# Tuning an antibody against an addiction module protein

The target is an addiction module protein from Gammaproteobacteria: MSAQTLRQQVHHIADELPPEATWDDVLYQVELHASIERGLAQVRAGNTIPAEDVRAQLQAELKATQ

The starting binder is an antibody Fv: VH: QVQLQESGPGLVKPSQTLSLTCSFSGFSLSSSSVAVGWIRQPSGKGLEWLAHIRSSGTARYNPSLKSRLTISKDTSKNQVSLKITSVTAADTAVYFCARVNLRIGALDSWGQGTLVTVSS VL: DIQMTQSTSSLSASVGDRVTITCRASQSIYKNLNWYQQKPGKAVKLLIYWAARLHSGVPSRFSGSGSGTDYTLTISSLQQEDFATYFCQQFSIFQQTFGQGTKLEIK

Modelled complex:
Amino acid sequence: MSAQTLRQQVHHIADELPPEATWDDVLYQVELHASIERGLAQVRAGNTIPAEDVRAQLQAELKATQ
Amino acid sequence: QVQLQESGPGLVKPSQTLSLTCSFSGFSLSSSSVAVGWIRQPSGKGLEWLAHIRSSGTARYNPSLKSRLTISKDTSKNQVSLKITSVTAADTAVYFCARVNLRIGALDSWGQGTLVTVSS
Amino acid sequence: DIQMTQSTSSLSASVGDRVTITCRASQSIYKNLNWYQQKPGKAVKLLIYWAARLHSGVPSRFSGSGSGTDYTLTISSLQQEDFATYFCQQFSIFQQTFGQGTKLEIK
Repeated sequence: MSAQTLRQQVHHIADELPPEATWDDVLYQVELHASIERGLAQVRAGNTIPAEDVRAQLQAELKATQ
Repeated sequence: QVQLQESGPGLVKPSQTLSLTCSFSGFSLSSSSVAVGWIRQPSGKGLEWLAHIRSSGTARYNPSLKSRLTISKDTSKNQVSLKITSVTAADTAVYFCARVNLRIGALDSWGQGTLVTVSS
Repeated sequence: DIQMTQSTSSLSASVGDRVTITCRASQSIYKNLNWYQQKPGKAVKLLIYWAARLHSGVPSRFSGSGSGTDYTLTISSLQQEDFATYFCQQFSIFQQTFGQGTKLEIK
């Protein structure tokens, strides 16, 4: 129901690594989960605007970094 | 705008190799933030991920099909190809290619698909 | 191997209804879960990523929720253009797995 702890998330990443995984794969997974958490933190910090508007702003920012 | 289009043989005989090409525009596979993937859908059934390839050339495959699949890219032509060896009737499906947005972990643009029928 | 199960293969509802589609992972996927819409004759569309993030251009009547193994897609007021098949997907850079789909039919 609640979000998993950071330790649980890191164990989950490790458990999903195939034998041929590289350090770049680990970095990608960590960066992706960090981006999810930063995006959720931004939504919580700006809770005076509707969630769908915040999601649209975050999506636009993500596309702009491509 | 991002567009992807699949091309393939339409009809393939059992035991032959199926070759598919994805031609795309509106983005380049030179960016580390994108990949191109292949997904298939047998008639009346769900979606099955087959493979994707990143700008680095790193390829990943569906483990249940890995021995039969080869994905490759031609960055200068904006093309990605998939080969499936030793086809059977079970490989009859609509085949899609799609852009993988690696920054969000999702397939954010899809082609319309191409039907491939495996029949003697 | 992560398997994704959409227990309902077909669902009928009326315009204006609230509709919920469910998806269960065989193990925790920690919000690496996407939703897609497939209509005959059209390209598949991404609706939701990271379990709950609305993709650009998707109407706000669509929303996603869930964590761990249990995830849902909700359409708050069904429109005629929402009749489609909906797929959940677990995403990983190593492999990806789709649910079998839920066909939403409008009465």

Numbering runs sequentially along each chain. Antibody residues are marked VH or VL, and unmarked residues belong to the target. Every structure and effect described here comes from computational prediction, not measurement.

The site is largely helical. At its acidic end, VH Arg60 forms salt bridges with Glu20 and Asp25, and VH Arg54 also pairs with Asp25. VL Phe94 lies against Leu17, Pro18, Ala21 and Asp25, while VL Ile93 and VH Leu102 meet Tyr28. Farther along, VL Trp50 rests on Ser35 and Ile36.

## The acidic patch and the helix face

The first candidate carries VH R60I, in CDR-H2. With this swap, the binder is expected to bind far less tightly. Isoleucine can neither replace arginine's salt bridges to Glu20 and Asp25 nor donate a hydrogen bond. No reliable pose emerges, so blaming the loss of a polar partner is an inference.

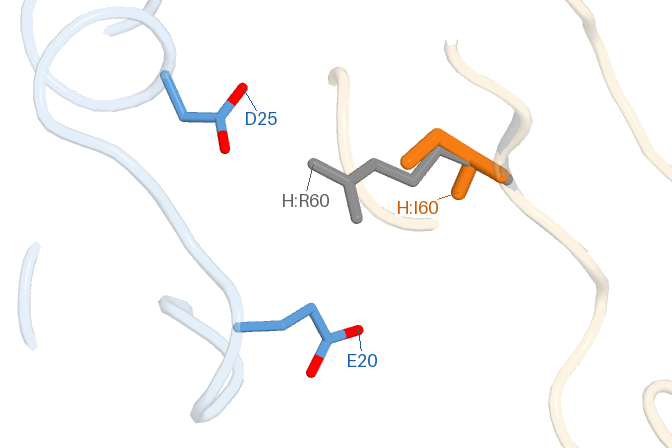
VH R60I is laid onto the earlier pose beside Glu20 and Asp25, with the old side chain gray, the new one orange and target residues blue. In every panel, a dashed line is a polar contact in that particular model; the description keeps to bonds found in a majority of the models.

Think of VL N32Y, in CDR-L1, as a neutral swap for predicted binding. Asparagine only grazes Leu32, His33 and Ile36, whereas tyrosine packs against both aliphatic residues and hydrogen-bonds to His33. The pose shifts, bringing VL Gln27 to Glu16 and VL Lys31 to Ile36. These extra contacts bring no net gain, and the starting design remains the running best.

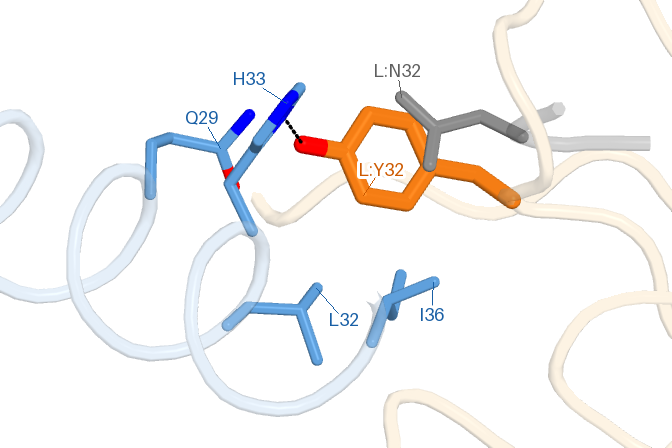
VL N32Y is shown with target Gln29, Leu32, His33 and Ile36.

## The CDR3 loops

VH L102W, in CDR-H3, is likely a major setback. Leucine makes a backbone hydrogen bond to Tyr28, and the tryptophan candidate cannot be placed with confidence. Tryptophan has the same backbone atoms, but its bulk may keep the loop from settling close enough to use them.

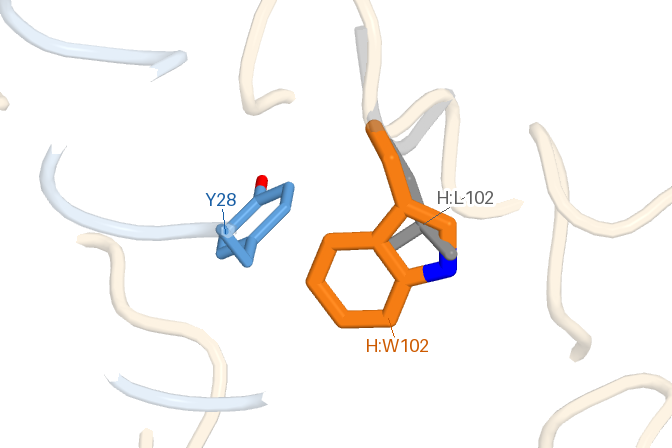
VH L102W is overlaid on the earlier pose next to target Tyr28.

As for VL F94Y, in CDR-L3, the binder ends up with far worse predicted binding. Phenylalanine sits against Leu17, Pro18, Ala21 and Asp25, and adding a single hydroxyl leaves no dependable pose. This mostly nonpolar niche may have no room for that group, or no way to repay the cost of stripping water from it.

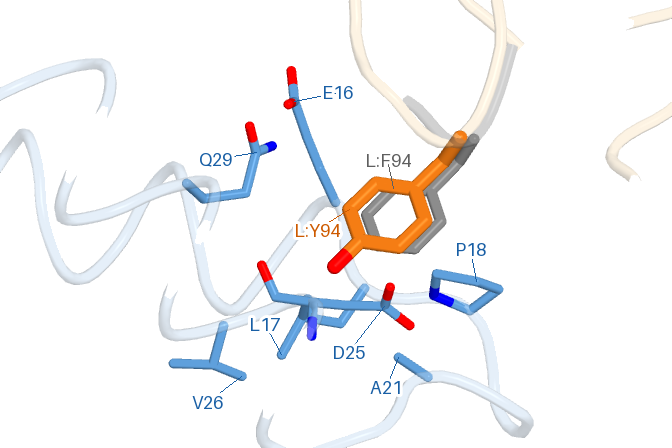
VL F94Y is set on the earlier pose among target residues including Leu17, Pro18, Ala21 and Asp25.

## The rim at CDR-L2

The binder with VL S56D is predicted to underperform the running best. Serine has no lasting contact with the target, and the aspartate candidate has no trustworthy pose. Added negative charge could be unwelcome near an acidic target, but the contacts offer no explanation.

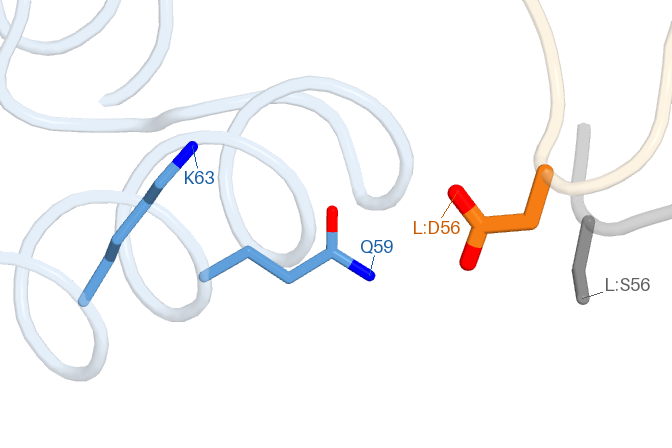
VL S56D appears with target Gln59 and Lys63.

With VL L54W, the binder is expected to bind less tightly. This leucine also lacks a steady target contact, and the pose with tryptophan is uncertain, leaving the cause open. A position that does not touch the target is not necessarily free to change.

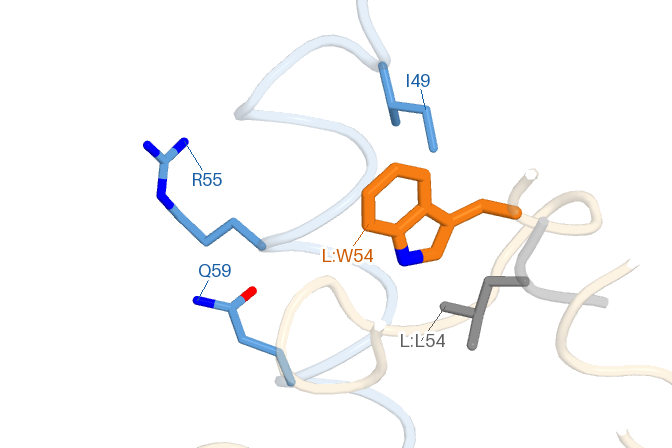
VL L54W appears with target Ile49, Arg55 and Gln59.

## CDR-H2 and Asp25

Think of VH R60Y as a predicted upgrade to binding, and it becomes the running best. Arginine's salt bridges give way to a tyrosine that hydrogen-bonds to Asp25 and packs against it. Arginine and tyrosine can both donate a hydrogen bond, unlike isoleucine, which suggests that a far-reaching donor matters more here than charge.

The pose also shifts. VL Phe91 settles onto Tyr28 and Leu32, and VL Ile93 gains a backbone hydrogen bond to Gln29, while VH Arg54 loses its bridge to Asp25 and VL Tyr30 leaves Gln4. Some of the benefit may come from this reseating.

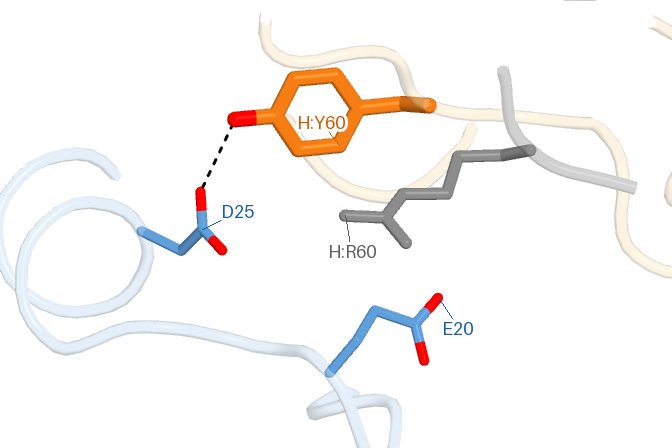
VH R60Y is shown with target Glu20 and Asp25.

## CDR-L1 along the helix

VL N32T, added to VH R60Y, is likely an improvement, and it is carried forward. In the running best, asparagine packs against Ile36; threonine merely brushes Leu32, His33 and Ile36. Elsewhere, VL Ile2 gains contact with Glu16, and VL Lys31 no longer sits close to Arg44. Relief of repulsion between those positive charges is a plausible source of the gain.

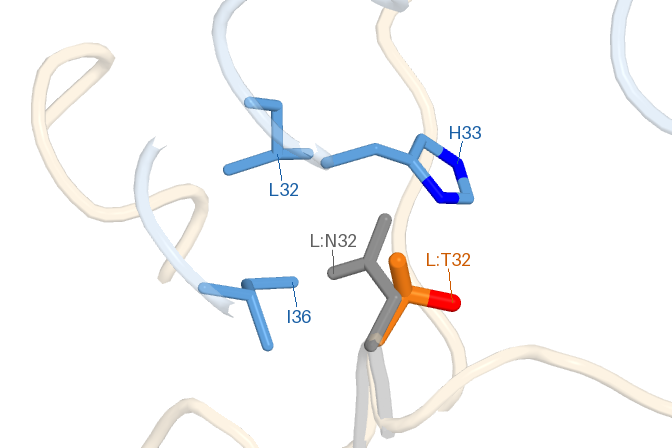
VL N32T is shown with target Leu32, His33 and Ile36, the old binder laid onto the new pose.

As for VL K31H, the binder ends up binding better in the prediction, and this swap joins the running best. Lysine rests on Leu40 alone, whereas histidine reaches both Ile36 and Leu40. A compact, mostly uncharged ring probably suits this hydrophobic stretch better than a flexible, charged chain. The gain comes even though VL Ile2 loses touch with Glu16.

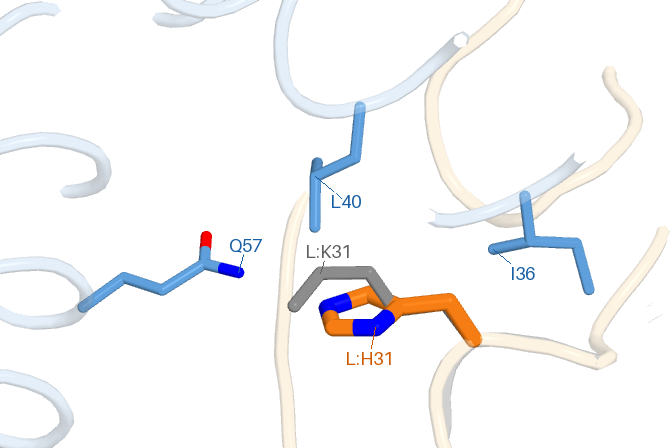
VL K31H is shown with target Ile36, Leu40 and Gln57, the old binder laid onto the new pose.

## CDR-L3 and CDR-H3

The binder with VL S92G is predicted to fall far short of the running best. Serine only skims Glu16 and Gln29, glycine still skims Gln29, and VL Gln27 gains a hydrogen bond to Glu16. These contacts do not account for so large a drop. Glycine's flexibility may loosen the loop that presents VL Phe91, VL Ile93 and VL Phe94.

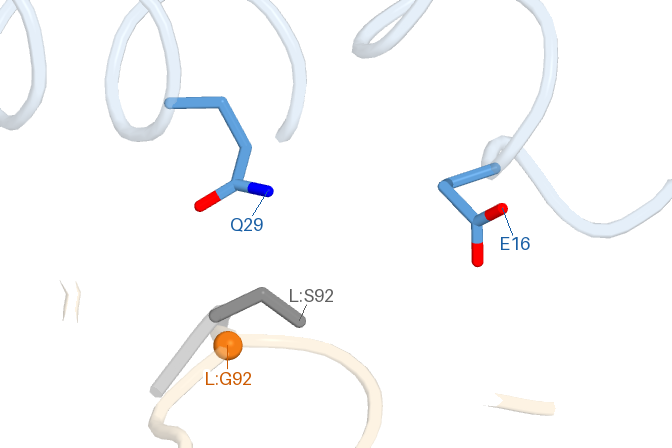
VL S92G appears beside target Glu16 and Gln29.

With VL F94N, the binder is expected to bind much less tightly. Phenylalanine now covers Glu16 as well as Leu17, Pro18, Ala21 and Asp25, while asparagine yields no convincing pose. A small amide is unlikely to fill that space. Together with the tyrosine result, this points to a preference for a nonpolar ring.

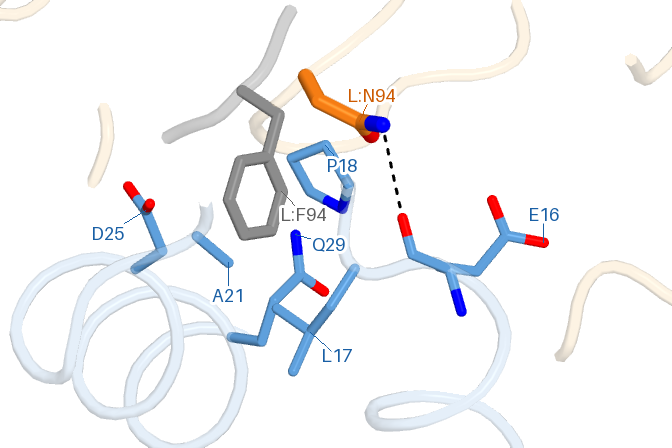
VL F94N appears among target Glu16, Leu17, Pro18, Ala21, Asp25 and Gln29.

Think of VH I104Y as a neutral swap for computed binding, and it is not kept. Isoleucine and tyrosine each make only glancing contact with Leu32. The position seems to tolerate a larger side chain without giving it anything more to hold.

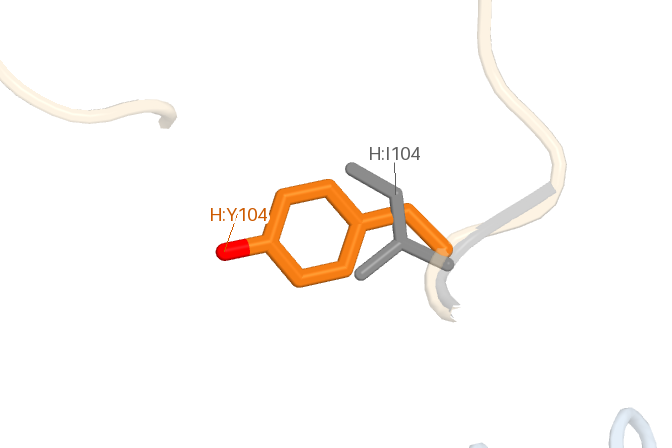
VH I104Y is shown with the old binder laid onto the new pose and no target residue near enough to draw.

## Around Ile36 and Leu40

VL H31Y is likely a setback. Tyrosine lies against Ile36 and Leu40 just as histidine does, but across the interface VH Tyr60 loses its packing on Asp25. The local contacts do not separate the two rings, though the larger one may subtly alter how the antibody sits.

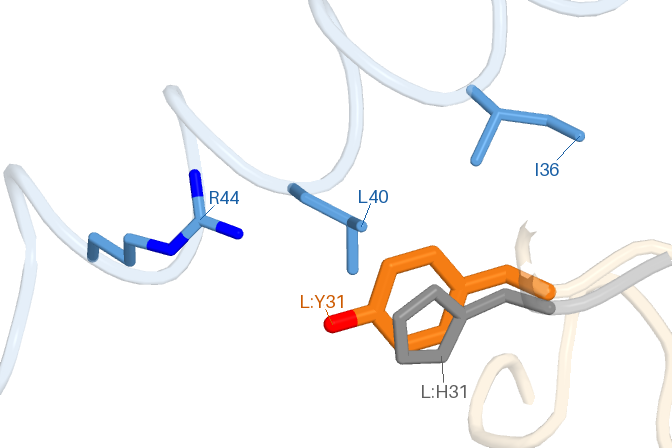
VL H31Y is drawn with target Ile36, Leu40 and Arg44, the old binder overlaid on the new pose.

As for VL T32I, the binder ends up with worse predicted binding. Threonine lightly touches His33 and Ile36, while isoleucine presses on both and on Leu32. The pose shifts and VL His31 loses Ile36, so the neighbors may compete for the same surface. As with tyrosine earlier, more packing from this position brings no advantage.

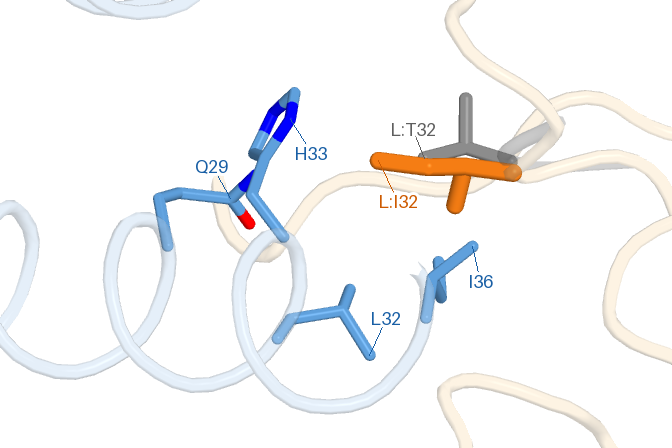
VL T32I is drawn with target Gln29, Leu32, His33 and Ile36, the old binder overlaid on the new pose.

## Around Tyr28 and Gln29

The binder with VL S92Q roughly matches the running best in predicted binding, so serine stays. Glutamine retains serine's faint contacts with Glu16 and Gln29 and also grazes His12. VL Gln27 gains hydrogen bonds to His12 and Glu16, and VL Ile2 meets Glu16, but VL Phe91 leaves Leu32 and VL Phe94 leaves Ala21 and Asp25. These changes may cancel out. Compared with glycine, the result suggests that simply having a side chain matters here.

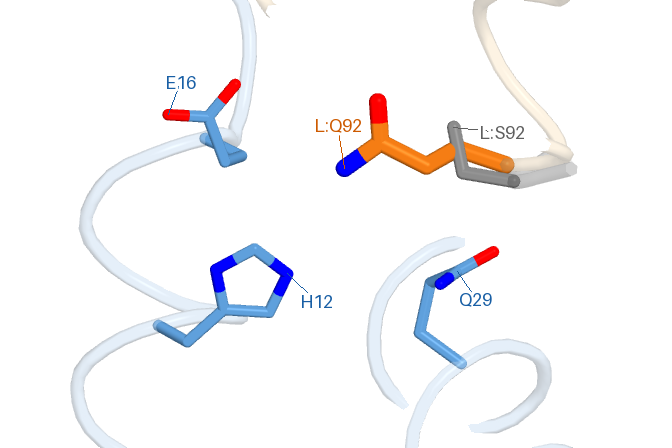
VL S92Q is shown with target His12, Glu16 and Gln29.

With VH L102I, the binder is expected to bind less tightly. Both isomers pack against Tyr28 and make the backbone hydrogen bond to it, but with isoleucine VL Phe91 loses Leu32. That contact also disappears in the neutral VL S92Q candidate, so it is an incomplete explanation. Given the tryptophan result, this position may be sensitive to both size and branching.

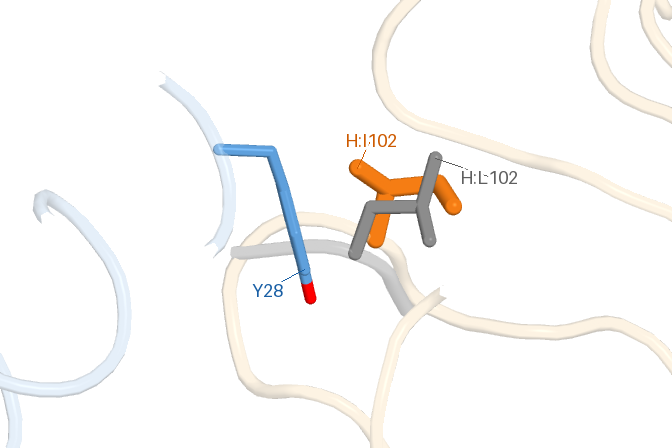
VH L102I is shown next to target Tyr28.

## CDR-L2 on the helix

VL W50Y is likely a severe setback. Tryptophan spreads over Ser35, Ile36 and Gly39, where the lack of a side chain can let a flat ring approach the helix. Tyrosine instead packs against His33 and Ile36 and hydrogen-bonds to His33 and Glu37. The pose shifts, VL His31 loses Ile36 and Leu40, and VH Tyr60 stops packing on Asp25. The new hydrogen bonds apparently cannot make up for the lost fit.

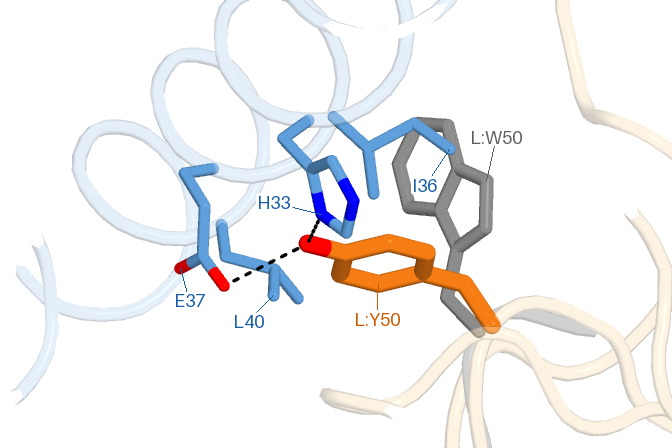
VL W50Y is drawn with target His33, Ile36, Glu37 and Leu40, the old binder overlaid on the new pose.

## The whole interface

The best design overall combines VH R60Y, VL N32T and VL K31H. It is predicted to bind far better than the start, with a confidently modelled interface.

Its sequence is: VH: QVQLQESGPGLVKPSQTLSLTCSFSGFSLSSSSVAVGWIRQPSGKGLEWLAHIRSSGTAYYNPSLKSRLTISKDTSKNQVSLKITSVTAADTAVYFCARVNLRIGALDSWGQGTLVTVSS VL: DIQMTQSTSSLSASVGDRVTITCRASQSIYHTLNWYQQKPGKAVKLLIYWAARLHSGVPSRFSGSGSGTDYTLTISSLQQEDFATYFCQQFSIFQQTFGQGTKLEIK

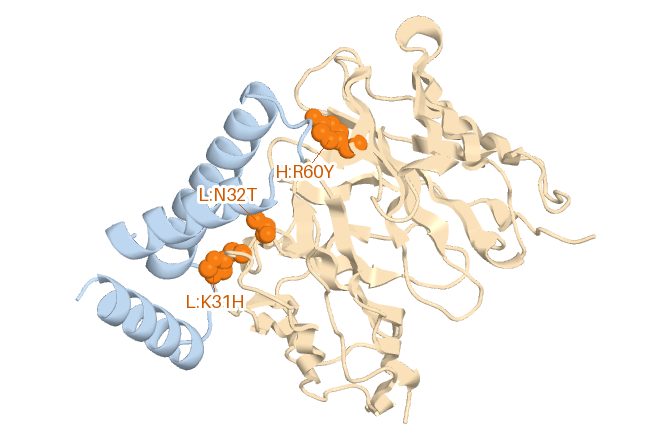
The final complex has the target in pale blue and the binder in pale orange, with the side chains changed by VH R60Y, VL K31H and VL N32T as orange spheres.

The predictions favor a binder that lays rings and aliphatic side chains along the target's helical face. That means broad VL Trp50 over Ser35, Ile36 and Gly39, compact VL His31 on Ile36 and Leu40, and VL Phe91, VL Ile93 and VH Leu102 around Tyr28. VL Tyr30 spans Gln8, Gln9, His12 and His33, and the niche at Leu17, Pro18 and Ala21 is best served by nonpolar VL Phe94. At the acidic patch, the preferred partner for Asp25 is VH Tyr60, which both packs and hydrogen-bonds, while framework VH Lys66 forms a salt bridge with Glu20.

The predictions also favor a light touch from VL Thr32. They weigh against isoleucine at VH position 60, glycine at VL position 92, polar groups at VL position 94, reshaping VH Leu102 or VL Trp50, and the swaps tried at the CDR-L2 rim. Extra contacts alone do not make a better candidate here, so judge each swap by its effect on the whole interface.